The target is a bacterial restriction system protein Mrr-like N-terminal domain-containing protein.

Target sequence: MPIPDYQTLMLPLLRLAGDAQEHRFRDAVEQLAVEFGISDEERSAMLPSGTAPLFDNRVGWARTYLKQAALIESRKRGVFRITPTGAELLSKNPSPLLSHNLSLP

Starting nanobody, numbered sequentially rather than by an antibody scheme: EVQLVESGGGLVQPGGSLTLSCAASGSTSGIVFMAWYRQAPGKKRELVAGISTAGSTLYMDSVKGRFTISRDNAKNSVYLQMNSLRAEDTAVYYCAALVFGAELVFYWGQGTLVTVSS

In silico complex, binder last:
């Protein structure tokens, strides 16, 4: 499967944070890699600059845009959590989990 | 699909003012965040100011006190009032909208050039 761009990763990343718990960025990268079926070879693919893995970089941009839009926030280095605004946004697009009125803090 | 149309760019002297406008059309009910980004020659695109549908604003440090973002929800439009312009504000300014629906997608305008020069 092709490595998804940051646009494709934005909603899955926000939904991952939807339990209103703190999440480590590195754990989120691993979870998204599993969700999108990213192989070990694809995980090793680097940016043309050689500075970072391509997939990790794209998840990083998804995180940056979500943070700039105030849908997630970071209170500790390397961690993030959904904001009340982000949680309200997810409640407007119900999933199978939301059919039971998913409780938000 | 959302289309963004920017206007208001131009040439202005240092210390001058400009107002940028961005009108959104298409499937606009899903817009959750609108922003102005800018890109100067040889530099990366950077966030200048953003505004949520609830009216919460944010600004990059170098423009705080000089720039004001505002939104007209009825017109699906966002404005950037730029005062006390400096040469370093010279850039192409891009309107962006984050749209929530089946996906969460950023849409970008074509950009409008602002030149601050004596």
């Amino acid at each position: 499967m092709p490595i998804p761009d940051y646009q494709t990763l934005m909603l899955p990343l926000l939904r991952l944070a939807g339990d209103a718990q703190e999440h480590r960025f590195r754990d989120a990268v691993e979870q998204l890699a599993v969700e999108f079926g990213i192989s070990d070879e694809e995980r090793s693919a680097m940016l043309p600059s050689g500075t970072a893995p391509l997939f990790d970089n794209r998840v990083g941009w998804a995180r940056t845009y979500l943070k700039q839009a105030a849908l997630i926030e970071s209170r500790k280095r390397g961690v993030f959590r959904i904001t009340p605004t982000g949680a309200e946004l997810l409640s407007k697009n119900p999933s199978p989990l939301l059919s039971h009125n998913l409780s938000l803090p | 699909e959302v289309q963004l149309v920017e206007s208001g760019g131009g040439l202005v002297q240092p210390g001058g003012s400009l107002t940028l406008s961005c009108a959104a059309s298409g499937s606009t009910s899903g817009i959750v965040f609108m922003a102005w980004y800018r890109q100067a020659p040889g530099k990366k695109r950077e966030l200048v100011a953003g505004i949520s549908t609830a009216g919460s604003t944010l600004y990059m440090d170098s423009v705080k006190g000089r720039f004001t973002i505002s939104r007209d929800n009825a017109k699906n439009s966002v404005y950037l009032q730029m005062n006390s312009l400096r040469a370093e504000d010279t850039a192409v300014y891009y309107c962006a909208a984050l749209v929530f629906g089946a996906e969460l997608v950023f849409y970008w305008g074509q950009g409008t050039l602002v030149t601050v020069s004596s």

All structures and binding effects here are computed, not measured, and may be mistaken.

## Candidate 1: A102I

Ala102, in the binder's CDR3, only grazes target Leu11. A102I is predicted to have a neutral influence on binding, so the starting design remains the parent. Isoleucine brushes target Leu11 and Asn93, probably burying too little of its extra surface to matter.

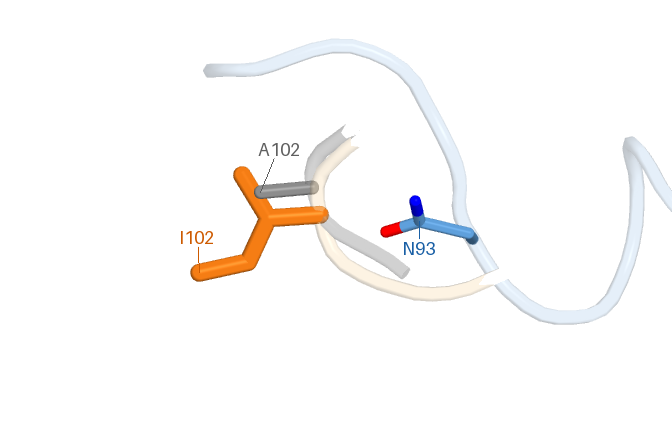
A102I beside target Asn93, with the old side chain in gray, the new one in orange and the target in blue. Here and below, any dashes link polar atoms that lie close in one sampled model; the description keeps to bonds found in a majority of the models.

## Candidate 2: F33L

Phe33, in CDR1, rests against target Gln68 and Ala69. Predicted binding under F33L is impaired, and the parent stays. The variant cannot be placed reliably on the target, but a reasonable guess is that leucine covers this stretch of helix less well than a broad ring.

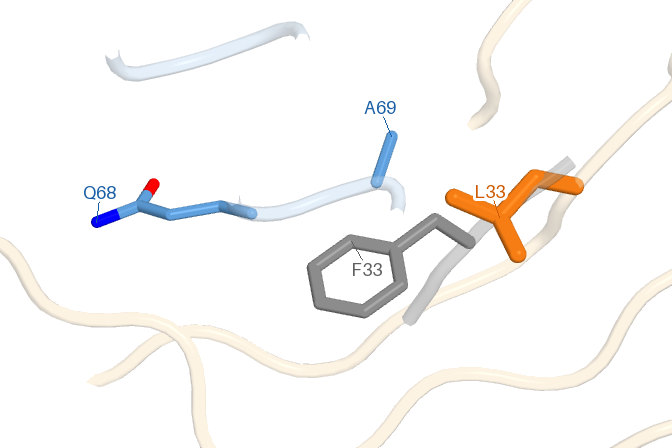
F33L with target Gln68 and Ala69.

## Candidate 3: V105H

Val105, in CDR3, makes only glancing contact with target Gln7. Computed binding by the V105H variant surpasses that of the parent, and the substitution is carried forward. Histidine lies against Gln7, suggesting that a longer side chain with polar character suits this glutamine better than a short, branched one.

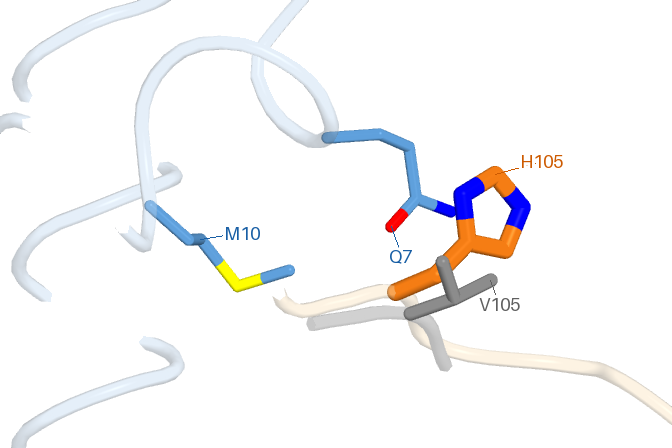
V105H with target Gln7 and Met10.

## Candidate 4: F100Y

Phe100, in CDR3, sits against target Leu11 and Leu89. When F100Y is modeled, the stability of the complex is essentially unaffected, so the V105H parent stays.

Tyrosine keeps those contacts, reaches target Pro94 and hydrogen bonds to the backbone of target Leu89 and Lys92. Meanwhile, binder Leu98 loses contact with target Met10. That loss, or the cost of stripping water from the hydroxyl, may cancel the gains.

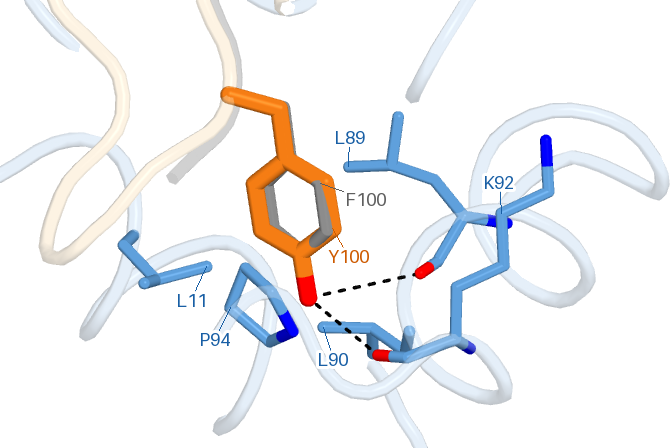
F100Y with target Leu11, Leu89, Lys92 and Pro94.

## Candidate 5: F33L with His105

F33L comes up again, now on the parent carrying His105, where binder Phe33 still meets target Gln68 and Ala69. The variant is predicted to perform far worse than the parent and is dropped.

Leucine keeps target Ala69 but loses Gln68. Binder Leu98 also parts from target Met10, and binder Trp108 loses its hydrogen bond to target Tyr6. The ring may therefore help seat the wider interface.

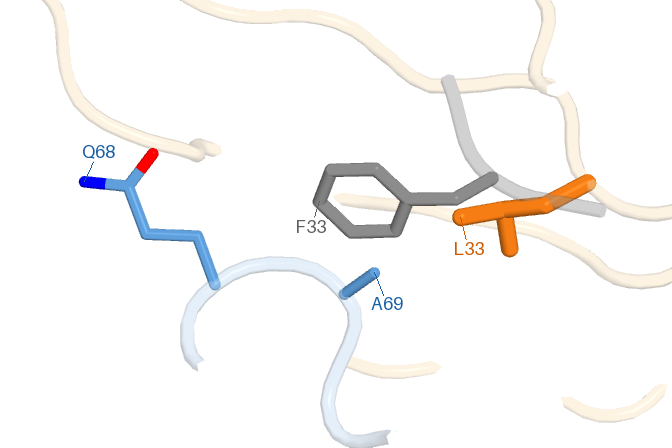
F33L on the His105 parent, with target Gln68 and Ala69.

## Candidate 6: F100I

This substitution removes the CDR3 ring lying against target Leu11 and Leu89. F100I has a neutral influence on predicted binding, and Phe100 is retained. Isoleucine contacts the same leucines along with target Asn93, so this site seems to accept hydrophobic bulk whether or not it is aromatic.

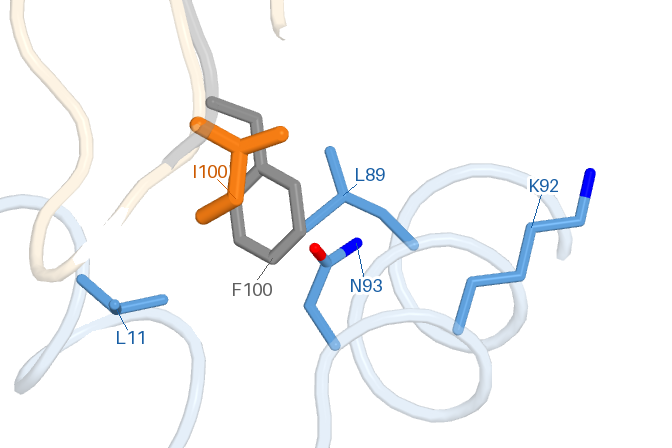
F100I with target Leu11, Leu89, Lys92 and Asn93.

## Candidate 7: L104I

Leu104, in CDR3, nestles against Met10 and Leu11 on a target helix. Modeled binding under L104I is severely impaired, so leucine stays.

Isoleucine touches the same residues, which leaves the drop unexplained by contacts alone. Possibly, moving the branch point next to the backbone strains the loop or spoils a close fit.

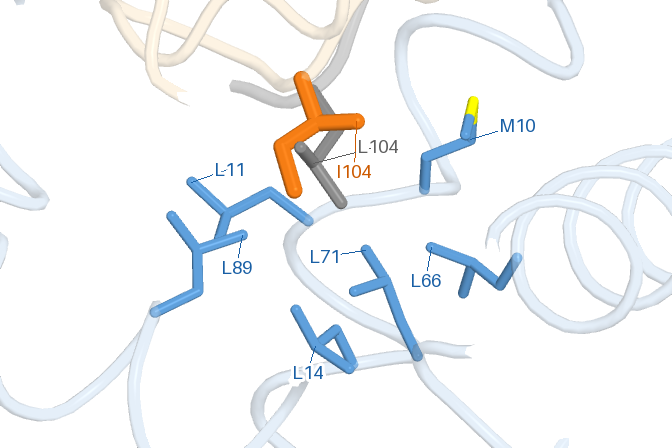
L104I among target Met10, Leu11, Leu14, Leu66, Leu71 and Leu89.

## Candidate 8: H105T

Binder His105 leans on target Gln7. Predicted binding by the H105T variant trails that of the parent, which is kept. Threonine only skims Gln7, much as the similarly shaped valine does, suggesting that polarity without reach is not enough.

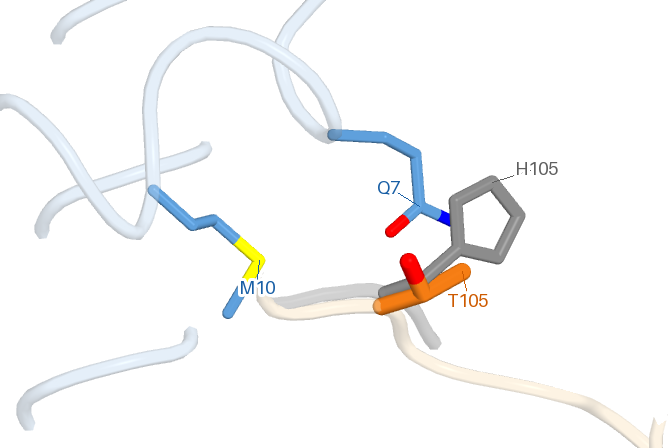
H105T with target Gln7 and Met10.

## Candidate 9: F106D

Phe106, in CDR3, lies against target Tyr65 while its backbone hydrogen bonds to target Gln7. When F106D is modeled, the complex is strongly destabilized, and the substitution is discarded. No dependable binding geometry emerges. Aspartate probably gives up the nonpolar contact with the tyrosine while adding a charge that is costly to bury.

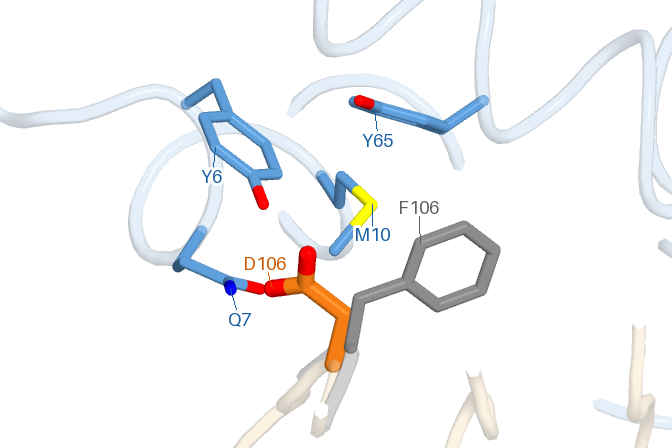
F106D laid onto the parent's pose, with target Tyr6, Gln7, Met10 and Tyr65.

## Candidate 10: F33K

Here lysine replaces the CDR1 ring that covers target Gln68 and Ala69. The F33K variant is expected to perform worse than the parent, so Phe33 stays.

Lysine holds only Ala69, and binder Leu98 loses target Met10. As with leucine, the likely problem is that an aliphatic chain cannot reproduce the ring's contact with Gln68.

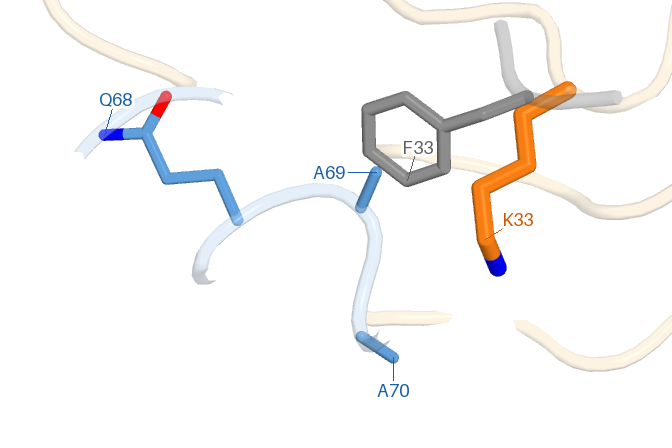
F33K with target Gln68, Ala69 and Ala70.

## Candidate 11: L104H

Binder Leu104, in contact with target Met10 and Leu11, becomes histidine. L104H is predicted to strongly disfavor binding and is not kept. The variant's placement is uncertain, but a flat, polar ring is plausibly a poor match for a patch of methionine and leucine.

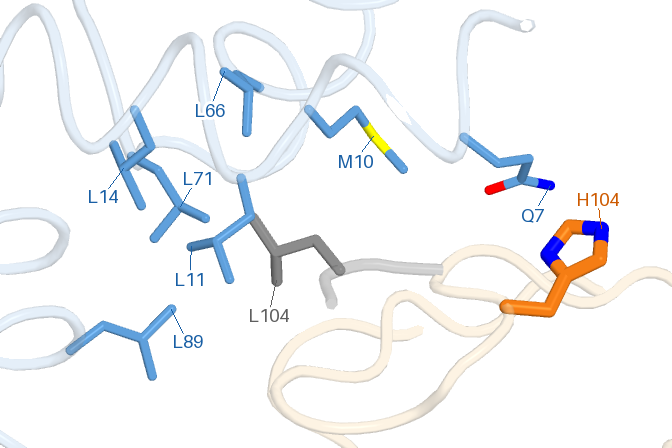
L104H laid onto the parent's pose, with target Met10, Leu11 and surrounding residues.

## Candidate 12: L98K

Leu98, in CDR3, rests on target Met10. Computed binding under L98K is greatly impaired, and the parent stands.

There is no trustworthy pose to inspect. Since F100Y loses this same contact without a net penalty, the damage may come mainly from bringing a charge into nonpolar surroundings.

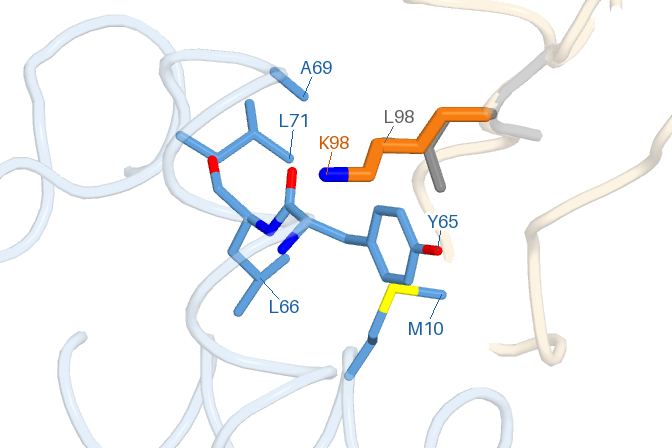
L98K laid onto the parent's pose, with target Met10, Tyr65, Leu66, Ala69 and Leu71.

## Candidate 13: L104A

This substitution trims binder Leu104, the partner of target Met10 and Leu11, to a methyl side chain. Predicted binding by the L104A variant falls far behind that of the parent, so leucine again stays.

The bound arrangement is unclear, though alanine would presumably leave a cavity. Together with isoleucine and histidine, it suggests that shape, hydrophobicity and size all matter here.

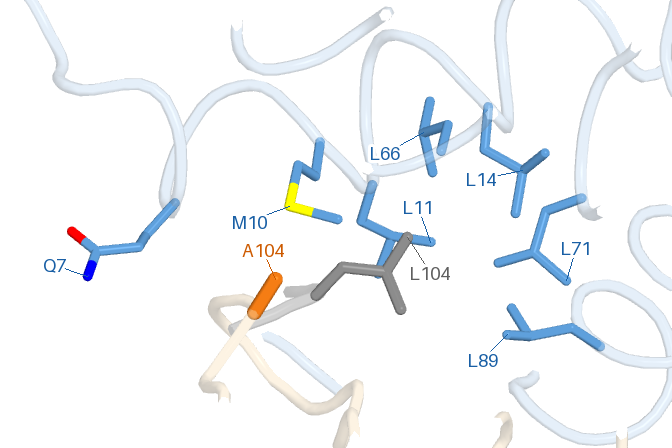
L104A with target Met10, Leu11 and surrounding residues.

## Candidate 14: H105K

Lysine takes the place of binder His105, which lies alongside target Gln7. When H105K is modeled, the complex is about as stable as before, and histidine is retained.

Lysine maintains the Gln7 contact, although binder Leu98 loses target Met10. Reach looks like the common thread: histidine and lysine engage the glutamine, whereas valine and threonine hardly do.

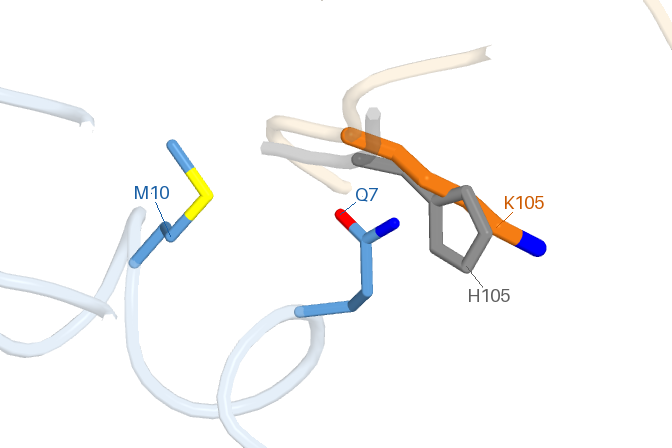
H105K with target Gln7 and Met10.

## Candidate 15: V32M

Val32, in CDR1, has only marginal contact with target Leu89 in the parent. The V32M variant performs far worse in the prediction and is dropped.

With no reliable pose, the contacts offer no explanation. Methionine might crowd the target or disturb the shape of CDR1. Either way, a light contact does not guarantee that a position is free to change.

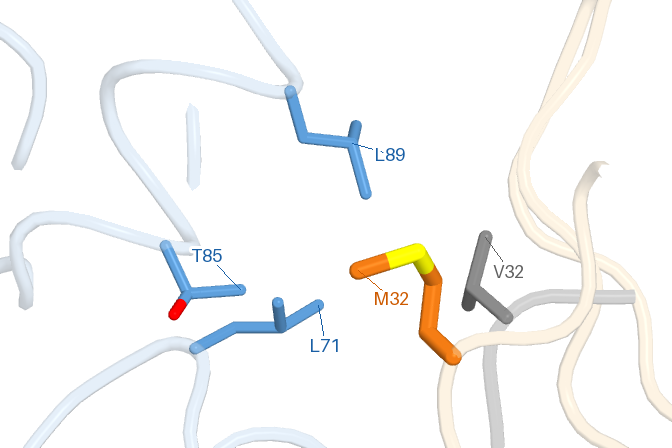
V32M with target Leu71, Thr85 and Leu89.

## Candidate 16: F106M

Binder Phe106 contacts target Tyr65 and hydrogen bonds through its backbone to target Gln7. F106M is predicted to favor binding, and it joins V105H in the parent.

Methionine preserves these interactions, so the contacts do not account for the gain. Its flexible chain may settle against the tyrosine more comfortably than a rigid ring, while supplying the nonpolar surface that aspartate lacks.

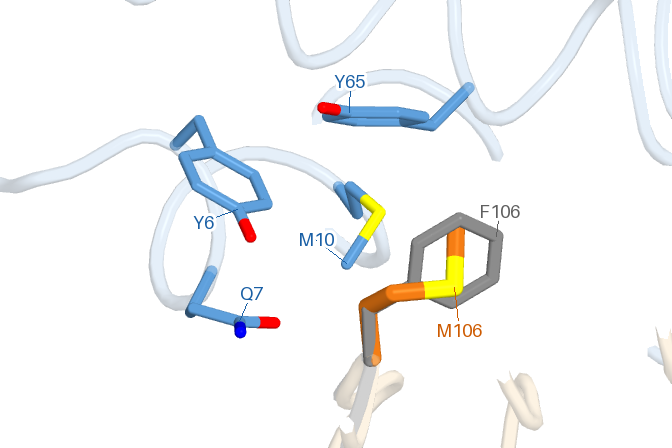
F106M with target Tyr6, Gln7, Met10 and Tyr65.

## Candidate 17: L58N

Leu58, in CDR2, just brushes target Gln68. Predicted binding under L58N is improved, and the substitution is kept. Asparagine hydrogen bonds to the backbone of Gln68, so the benefit likely comes from exchanging an underused hydrophobic group for a specific polar interaction.

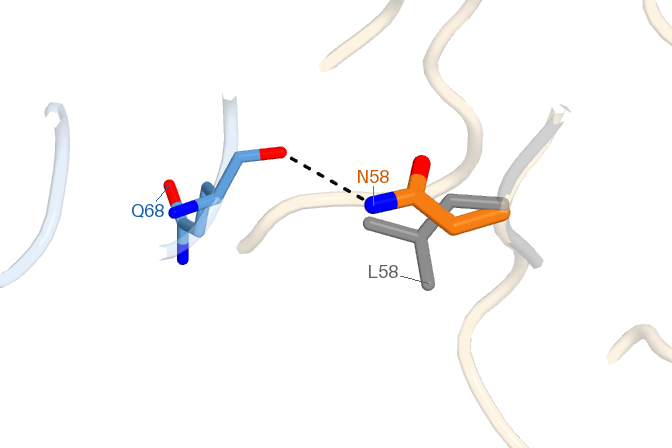
L58N with target Gln68.

## What the target wants

The best design is V105H/F106M/L58N. It is predicted to bind far better than the starting nanobody, and its interface is modeled with confidence.

Final sequence: EVQLVESGGGLVQPGGSLTLSCAASGSTSGIVFMAWYRQAPGKKRELVAGISTAGSTNYMDSVKGRFTISRDNAKNSVYLQMNSLRAEDTAVYYCAALVFGAELHMYWGQGTLVTVSS

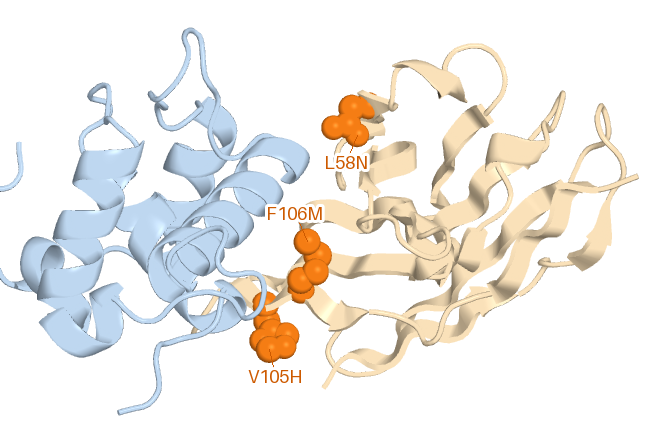
The whole final complex, with the target in pale blue, the binder in pale orange and the V105H/F106M/L58N side chains as orange spheres.

The predictions favor a nonpolar CDR3 surface over target Met10, Leu11, Tyr65 and Leu89. On the binder, that means leucine at 98 and especially at 104, with methionine preferred to phenylalanine at 106. Position 100 is more forgiving, accepting phenylalanine, tyrosine or isoleucine.

They also favor keeping binder Phe33 over target Gln68 and Ala69. The framework contributes nearby, although no candidate tests it: binder Tyr37 and Leu47 meet target Gln68, binder Tyr37 and Trp108 lie against target Tyr65, and Trp108 hydrogen bonds to target Tyr6. For the polar contacts, the preferred binder residues are asparagine at 58, bonding to the target's Gln68 backbone, and histidine or lysine at 105, long enough to reach target Gln7.

In the binder, the predictions argue against lysine at 98, aspartate at 106, leucine or lysine at 33, methionine at 32, short branched residues at 105, and replacing Leu104 even with its isomer.